# Designing a nanobody against a Steroidobacteraceae stress responsive protein

The target is a stress responsive protein from Steroidobacteraceae, and the sequence used here may be a single domain of it. The site is mainly a helical face, with neighboring strand and loop residues, where small nonpolar side chains lie among charged and polar ones. The binder is a nanobody (VHH), numbered sequentially along its chain rather than by an antibody scheme.

Target sequence: MVKHLVMWRLRAAENGERAEQLASIARAIEAMRNGIHGLQRVELGRDQSQVSDSADLVLYCEFDSWAALQAYETHPLHEQLKRLIGPLRVERRVVDYETGMTLDA

Starting nanobody: DVQLVESGGGLVQPGGSLRLSCAASGDTISKYFMGWYRQAPGKQRELVATIMSSGWEIYADSVKGRFTISRDNAKNTVYLQMNSLRPEDTAVYYCNADRPGPDGRNYEYWGQGTLVTVSS

The predicted pose of the binder on its target:
Amino acid sequence: MVKHLVMWRLRAAENGERAEQLASIARAIEAMRNGIHGLQRVELGRDQSQVSDSADLVLYCEFDSWAALQAYETHPLHEQLKRLIGPLRVERRVVDYETGMTLDA
Amino acid sequence: DVQLVESGGGLVQPGGSLRLSCAASGDTISKYFMGWYRQAPGKQRELVATIMSSGWEIYADSVKGRFTISRDNAKNTVYLQMNSLRPEDTAVYYCNADRPGPDGRNYEYWGQGTLVTVSS
């Protein structure tokens, strides 16, 4: 299982824009969840803590394998998400890792 | 196919409240982004509120703090509670169910609309 976490900080929204922008992003992510083979879990989160180091959004994904994550990077549905969020973001941070830490008692 | 039937519209005085209902049939709404849109005369249809399949609620700035979207999956129904109504809220309100498909096909459905008039 490979986990892919992306955090975005977004530029300030103009009047009336943010609700439509978030709805479009959420629809694109739901399309990926329904249409990308090897993508097992998808969660979109909105920051609620609003501390000085907060990002605005987090995308959490679980993939079957590193190969599935690699295929995702060029998938047309992922490209659609990139086209929507690219103009909106001012910062992007990514962590990719394999679930495998075992704590033996 | 999903069929959506709105109800609860009507004439109300400024400052009043209404509760809109959207009863769905043909599929379970828990799979869908459920939303309310409105269209005033001479204006484009605009998003009012949506509730995502994840439970995330999104509101237009013009209604935030006054309107609340909710859903009852057992009744297959979505609600819009509208408080502190203003004349500028006058519009036809449409229920929407939306689920993008894996092949780029949209599974999108609209109700026929319910009229809300806010006037003295």

All structures and outcomes here come from computed predictions, not from measurements.

In the starting model, the binder's CDR1 residue F33 lies against target A26, R27 and E30. From CDR2, M52, W56 and I58 cover target A19, L22, A23, A26, L44 and R46, while framework L47 meets target A19 and E20. In CDR3, D98 pairs with target R27, and P100 and P102 reach toward target N34. Each variant is built on the best design so far and compared with it.

## F to D at position 33

Changing F to D at position 33 gives a predicted loss in binding relative to the starting design. The binder's F33 ring rests on target A26, R27 and E30, whereas the variant cannot be placed reliably. Aspartate might pair with target R27, but it probably pays for removing a broad nonpolar surface and bringing negative charge near target E30.

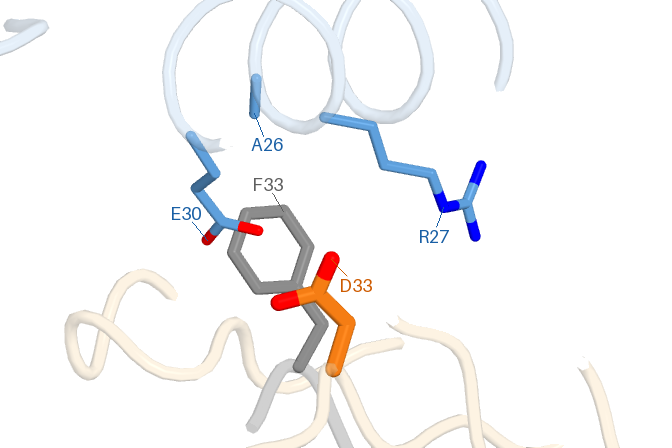
F to D at position 33 beside target A26, R27 and E30, with the old side chain gray, the new one orange and target residues blue. Each close-up shows one of several predicted models, with close polar atoms joined by dashes; some don't hold up in repeat predictions, and the text doesn't count them.

## F to M at position 33 and I to Y at position 58

With F to M at position 33 and I to Y at position 58, predicted binding is much lower. Originally the binder's F33 covers target A26, R27 and E30, and its I58 sits against target A19, L22 and A23. No dependable pose emerges for the variant. Methionine is more flexible than the ring it replaces and tyrosine may crowd the helix, but their effects cannot be separated.

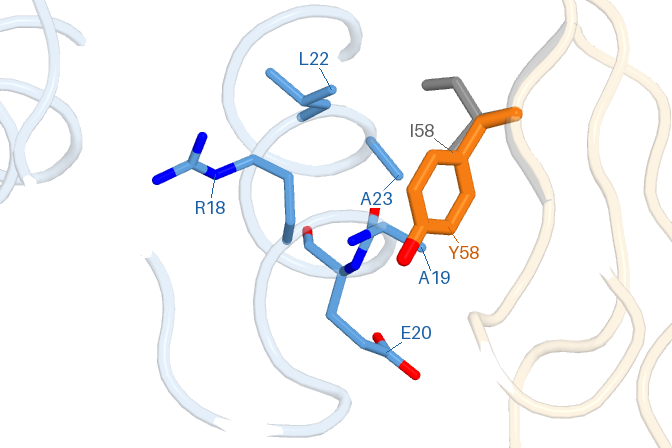
I to Y at position 58, with the variant laid onto the earlier design's pose, near target A19, L22 and A23.

## F to Q at position 33 and S to K at position 53

The computed effect on binding of F to Q at position 33 with S to K at position 53 is unfavorable. The binder gives up the F33 ring, and S53, which only grazes target E30, becomes long and positive. Lysine could in principle pair with that glutamate, but the pose is too uncertain to show it. Lost nonpolar packing may be responsible, though either change could contribute.

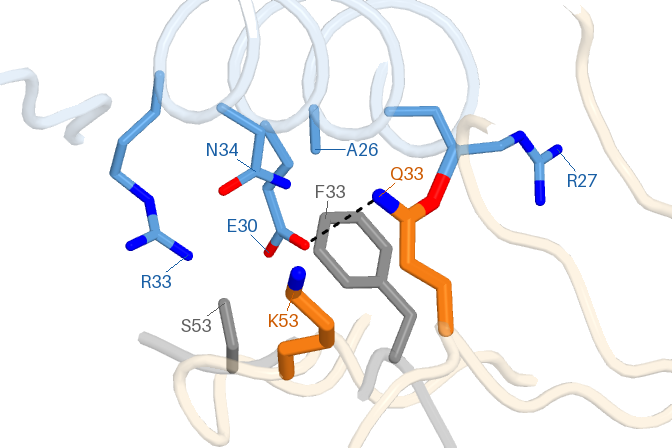
F to Q at position 33 and S to K at position 53, with target A26, R27, E30, R33 and N34.

## I to L at position 58

As far as predicted binding goes, I to L at position 58 is neutral. The binder's L58 keeps the contacts with target L22 and A23 but no longer packs against A19. A branched nonpolar side chain of the same size seems to serve this patch equally well. The starting design remains the best so far.

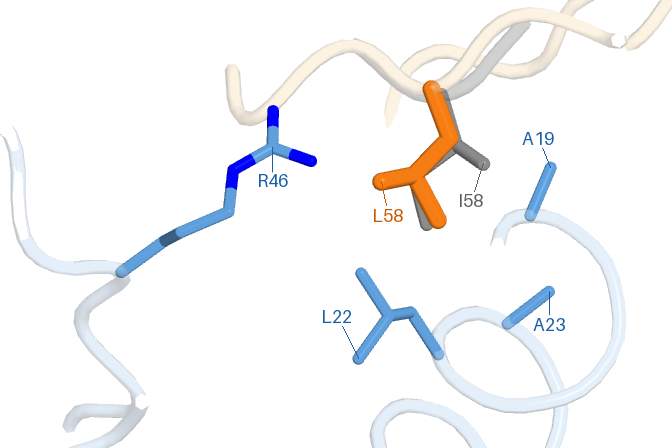
I to L at position 58, with target A19, L22, A23 and R46.

## S to T at position 53 and I to P at position 58

After S to T at position 53 and I to P at position 58, the binder is expected to lose affinity. Its S53 had brushed target E30 and its I58 had covered target A19, L22 and A23, but the variant's placement is unresolved. Proline is the likelier cause, since it shortens the side chain and constrains the backbone, although this pairing does not isolate it.

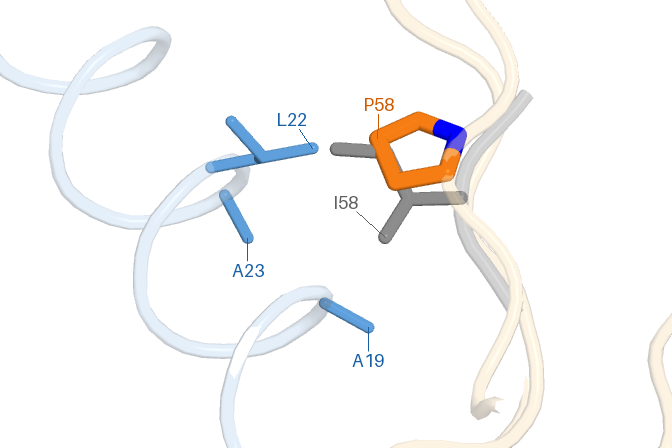
I to P at position 58, with target A19, L22 and A23.

## F to L at position 33

For F to L at position 33, the prediction is parity in binding with the best design so far. The binder's L33 still packs against target R27 but gives up A26 and E30, and its M52 and I58 come away from target A23. Meanwhile binder S53 gains a hydrogen bond to target E30, which may offset the lost packing. Leucine appears to supply enough nonpolar bulk, but F33 stays.

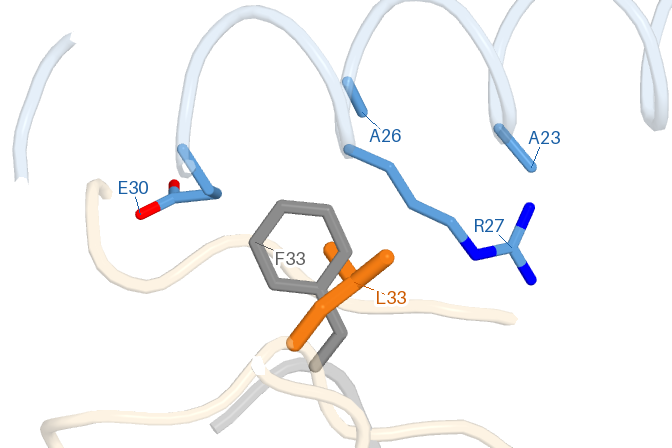
F to L at position 33, with target A23, A26, R27 and E30.

## I to M at position 58

With I to M at position 58, modelled binding is lower. The fit of the binder's I58 against target A19, L22 and A23 gives way to an uncertain pose. Since leucine is tolerated here, being nonpolar seems insufficient: the patch probably prefers a compact, branched side chain to a longer, flexible one.

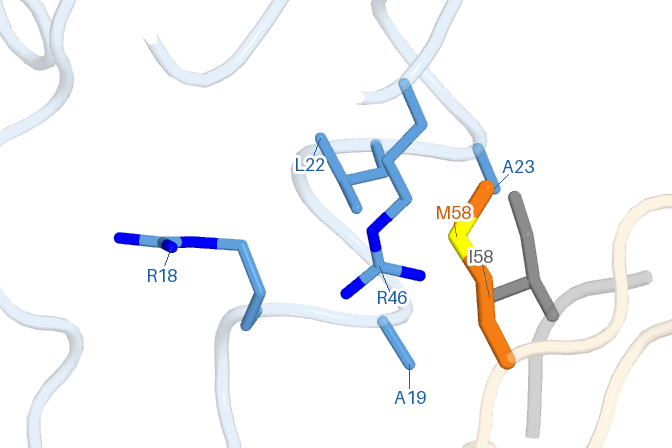
I to M at position 58, with target A19, L22, A23 and R46.

## P to K at position 100

The predicted effect of P to K at position 100 on binding is strongly unfavorable. The binder's P100 nestles against target R27, E30 and A31, and its backbone hydrogen-bonds to target N34. With lysine, no convincing complex forms in the model. Proline likely both fills this spot and holds CDR3 in shape, while lysine loosens the loop and brings positive charge near target R27.

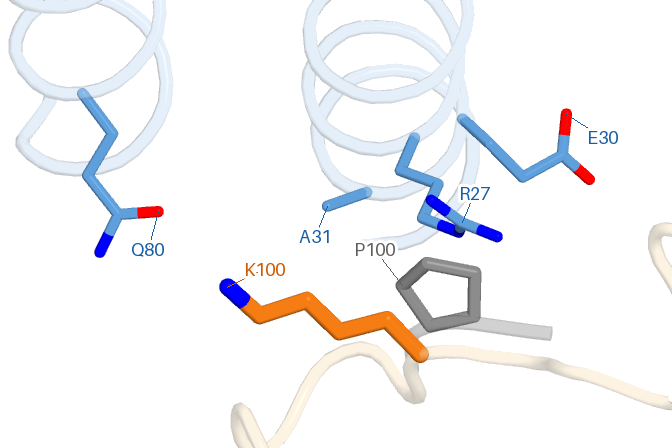
P to K at position 100, with target R27, E30, A31 and Q80.

## P to N at position 102 and N to Q at position 106

In terms of computed binding, P to N at position 102 with N to Q at position 106 is neutral. The binder trades the packing of P102 on target N34 for glancing contacts from N102 to target G35 and L77. Binder N106 has no consistent partner, and Q106 only just reaches target R27. These peripheral positions seem to accept polar amides, but neither change is kept.

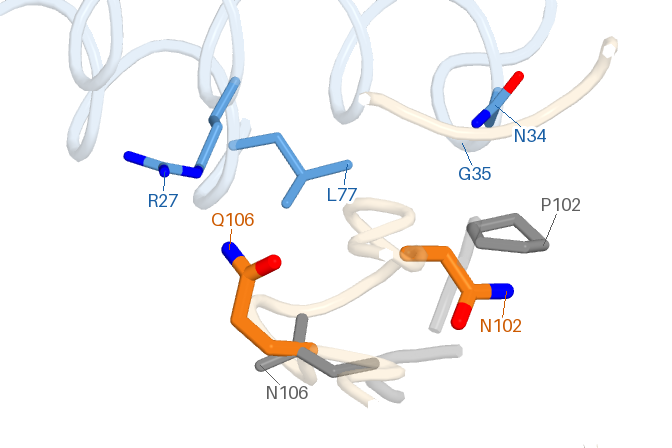
P to N at position 102 and N to Q at position 106, with target R27, N34, G35 and L77.

## R to M at position 99

After R to M at position 99, the binder's predicted affinity is about the same. Its R99 only skims target N34, and M99 makes no lasting contact. Binder M52 also slips off target A23 without evident cost. The side chain at position 99 apparently contributes little, and the change is not carried forward.

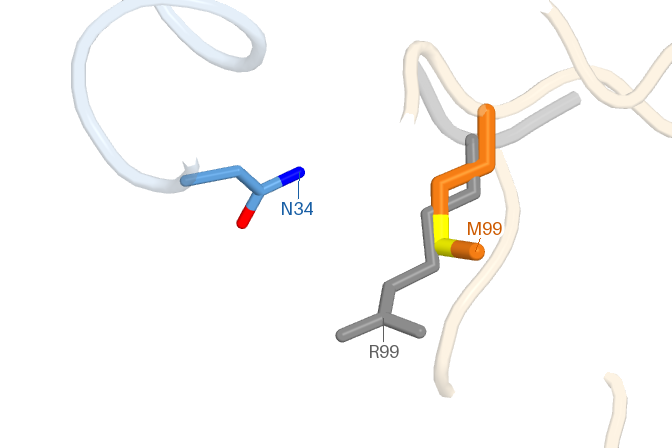
R to M at position 99, with target N34.

## P to Y at position 100 and N to K at position 106

Combining P to Y at position 100 with N to K at position 106 gives a predicted loss in binding. The binder's P100 had fitted against target R27, E30 and A31, while its N106 had no stable contact. The variant has no trustworthy pose. A second loss on replacing this proline supports a need for its compact, rigid ring, though the added lysine may share the blame.

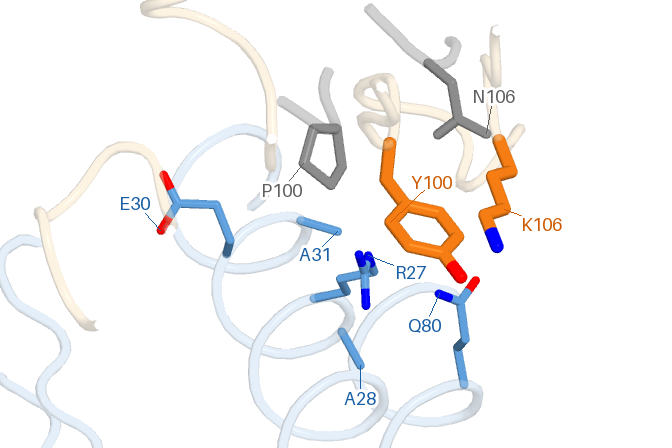
P to Y at position 100 and N to K at position 106, with target R27, E30, A31 and Q80.

## P to G at position 102

For P to G at position 102, predicted binding is higher. Where the binder's P102 packed against target N34, G102 passes lightly over target A31, N34, G35 and L77. Binder M52 also loses target A23, and binder W56 loses target L22, so the contacts alone do not explain the gain. Glycine may let the loop settle in a way that proline and asparagine do not. This variant becomes the best design so far.

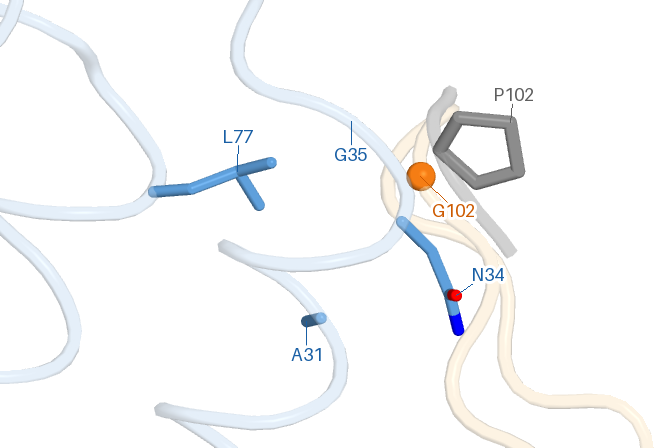
P to G at position 102, with target A31, N34, G35 and L77.

## T to Q at position 50

The modelled effect of T to Q at position 50 on binding is strongly unfavorable. The binder's T50 sits just at the edge of contact with target A23, and with glutamine the nanobody finds no well-defined position. A longer polar side chain may end up buried against the alanine's methyl group, with no partner for its amide. T50 is retained.

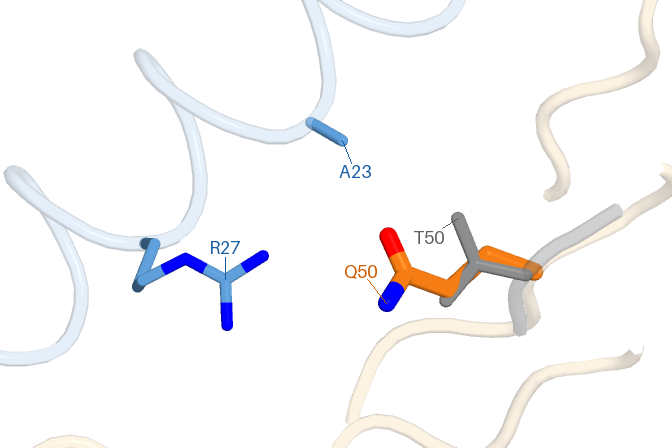
T to Q at position 50, with target A23 and R27.

## D to Q at position 98

Where predicted binding is concerned, D to Q at position 98 is beneficial. The salt bridge from the binder's D98 to target R27 becomes a hydrogen bond from Q98, which also packs against the arginine. A hydrogen bond from binder Y37 to the same arginine disappears. The neutral amide may be cheaper to shield from water than a carboxylate while still giving target R27 a partner. Q98 joins G102 in the best design so far.

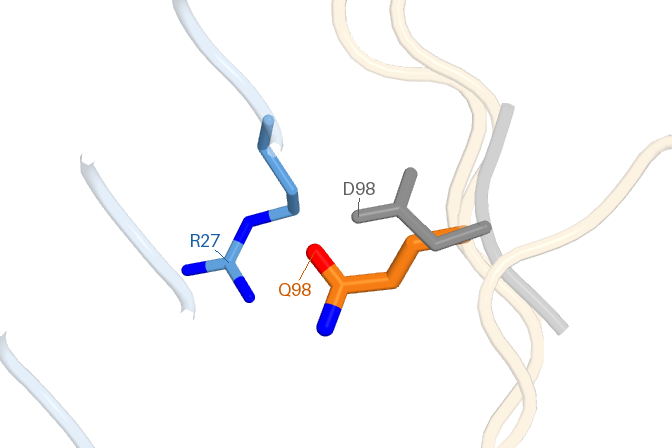
D to Q at position 98, with target R27.

## T to M at position 50 and S to T at position 53

After T to M at position 50 and S to T at position 53, the binder is expected to gain affinity. Both faint contacts firm up: binder M50 packs against target A23, and binder T53 hydrogen-bonds to target E30. Binder W56 regains target L22, while Q98 stops packing against target R27.

Methionine is similar in length to glutamine, so the contrast at position 50 suggests that target A23 favors a nonpolar neighbor. The threonine also appeared in the unfavorable pairing with proline at position 58, which casts more suspicion on that proline. Neither change here is tested alone, so neither gets sole credit, and both are carried forward.

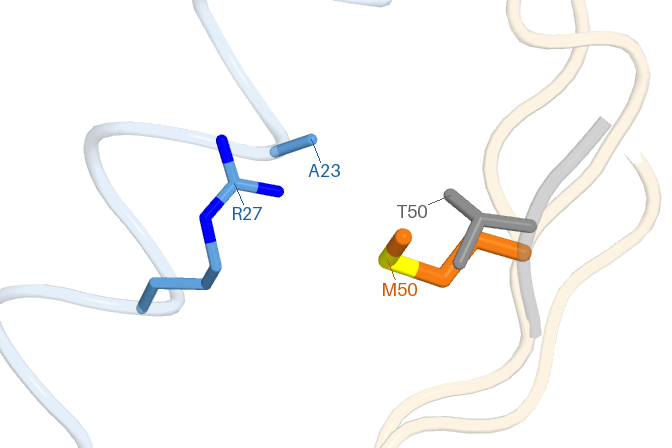
T to M at position 50, with target A23 and R27.

## M to V at position 52 and N to L at position 106

Changing M to V at position 52 and N to L at position 106 gives a predicted gain in binding over the best design so far. The binder's M52 packs against target A26, which the shorter V52 hardly reaches. Binder N106, by now in slight contact with target R27, becomes a leucine that packs against it. Leucine may suit the nonpolar stem of the arginine, and valine may leave more room beside binder M50, but their shares are unknown. Both are kept.

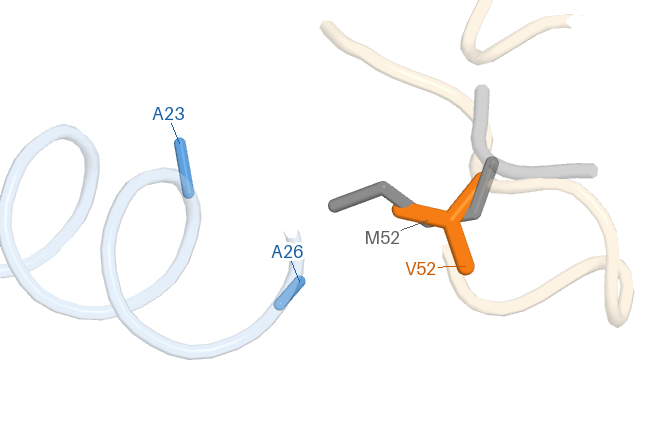
M to V at position 52, with target A23 and A26.

## The resulting design

That last variant is the best overall, with a confidently modelled interface and predicted binding far better than the starting design's. It carries T to M at position 50, M to V at position 52, S to T at position 53, D to Q at position 98, P to G at position 102 and N to L at position 106.

Final nanobody: DVQLVESGGGLVQPGGSLRLSCAASGDTISKYFMGWYRQAPGKQRELVAMIVTSGWEIYADSVKGRFTISRDNAKNTVYLQMNSLRPEDTAVYYCNAQRPGGDGRLYEYWGQGTLVTVSS

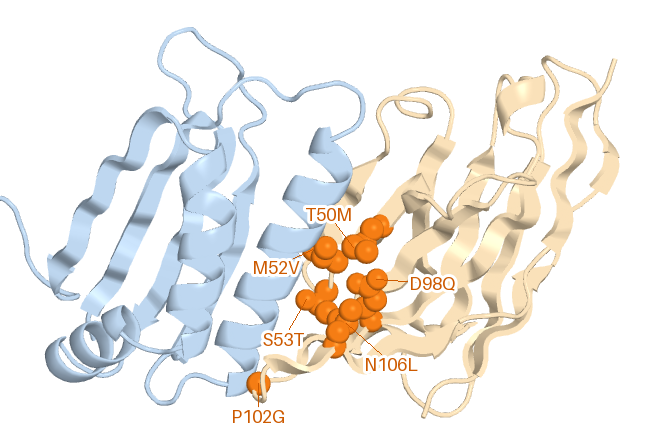
The whole final complex, with the target pale blue, the binder pale orange and the side chains that differ from the start as orange spheres.

## What this target wants from a binder

The predictions favor nonpolar cover over target A19, L22, A23 and A26. On the binder, that means F or L at position 33, branched I or L at position 58, and M at position 50, the last tested only alongside T53. Binder L47 and W56 extend this cover toward target E20, L44 and R46, though neither is varied. Binder K64 remains near the like charge of target R46, at an untested cost.

Around target R27 and E30, the models favor uncharged partners: binder Q98 and T53 for hydrogen bonds, and L106, introduced together with V52, for packing on the arginine. In CDR3 they favor keeping the rigid P100 against the helix and placing glycine at position 102, while the side chain at position 99 seems to matter little.

The clearest changes to avoid in the binder, on these predictions, are aspartate at position 33, glutamine at position 50, methionine at position 58 and lysine at position 100. Methionine or glutamine at position 33, tyrosine or proline at position 58, tyrosine at position 100 and lysine at position 53 or 106 are also suspect, but are seen only in pairs.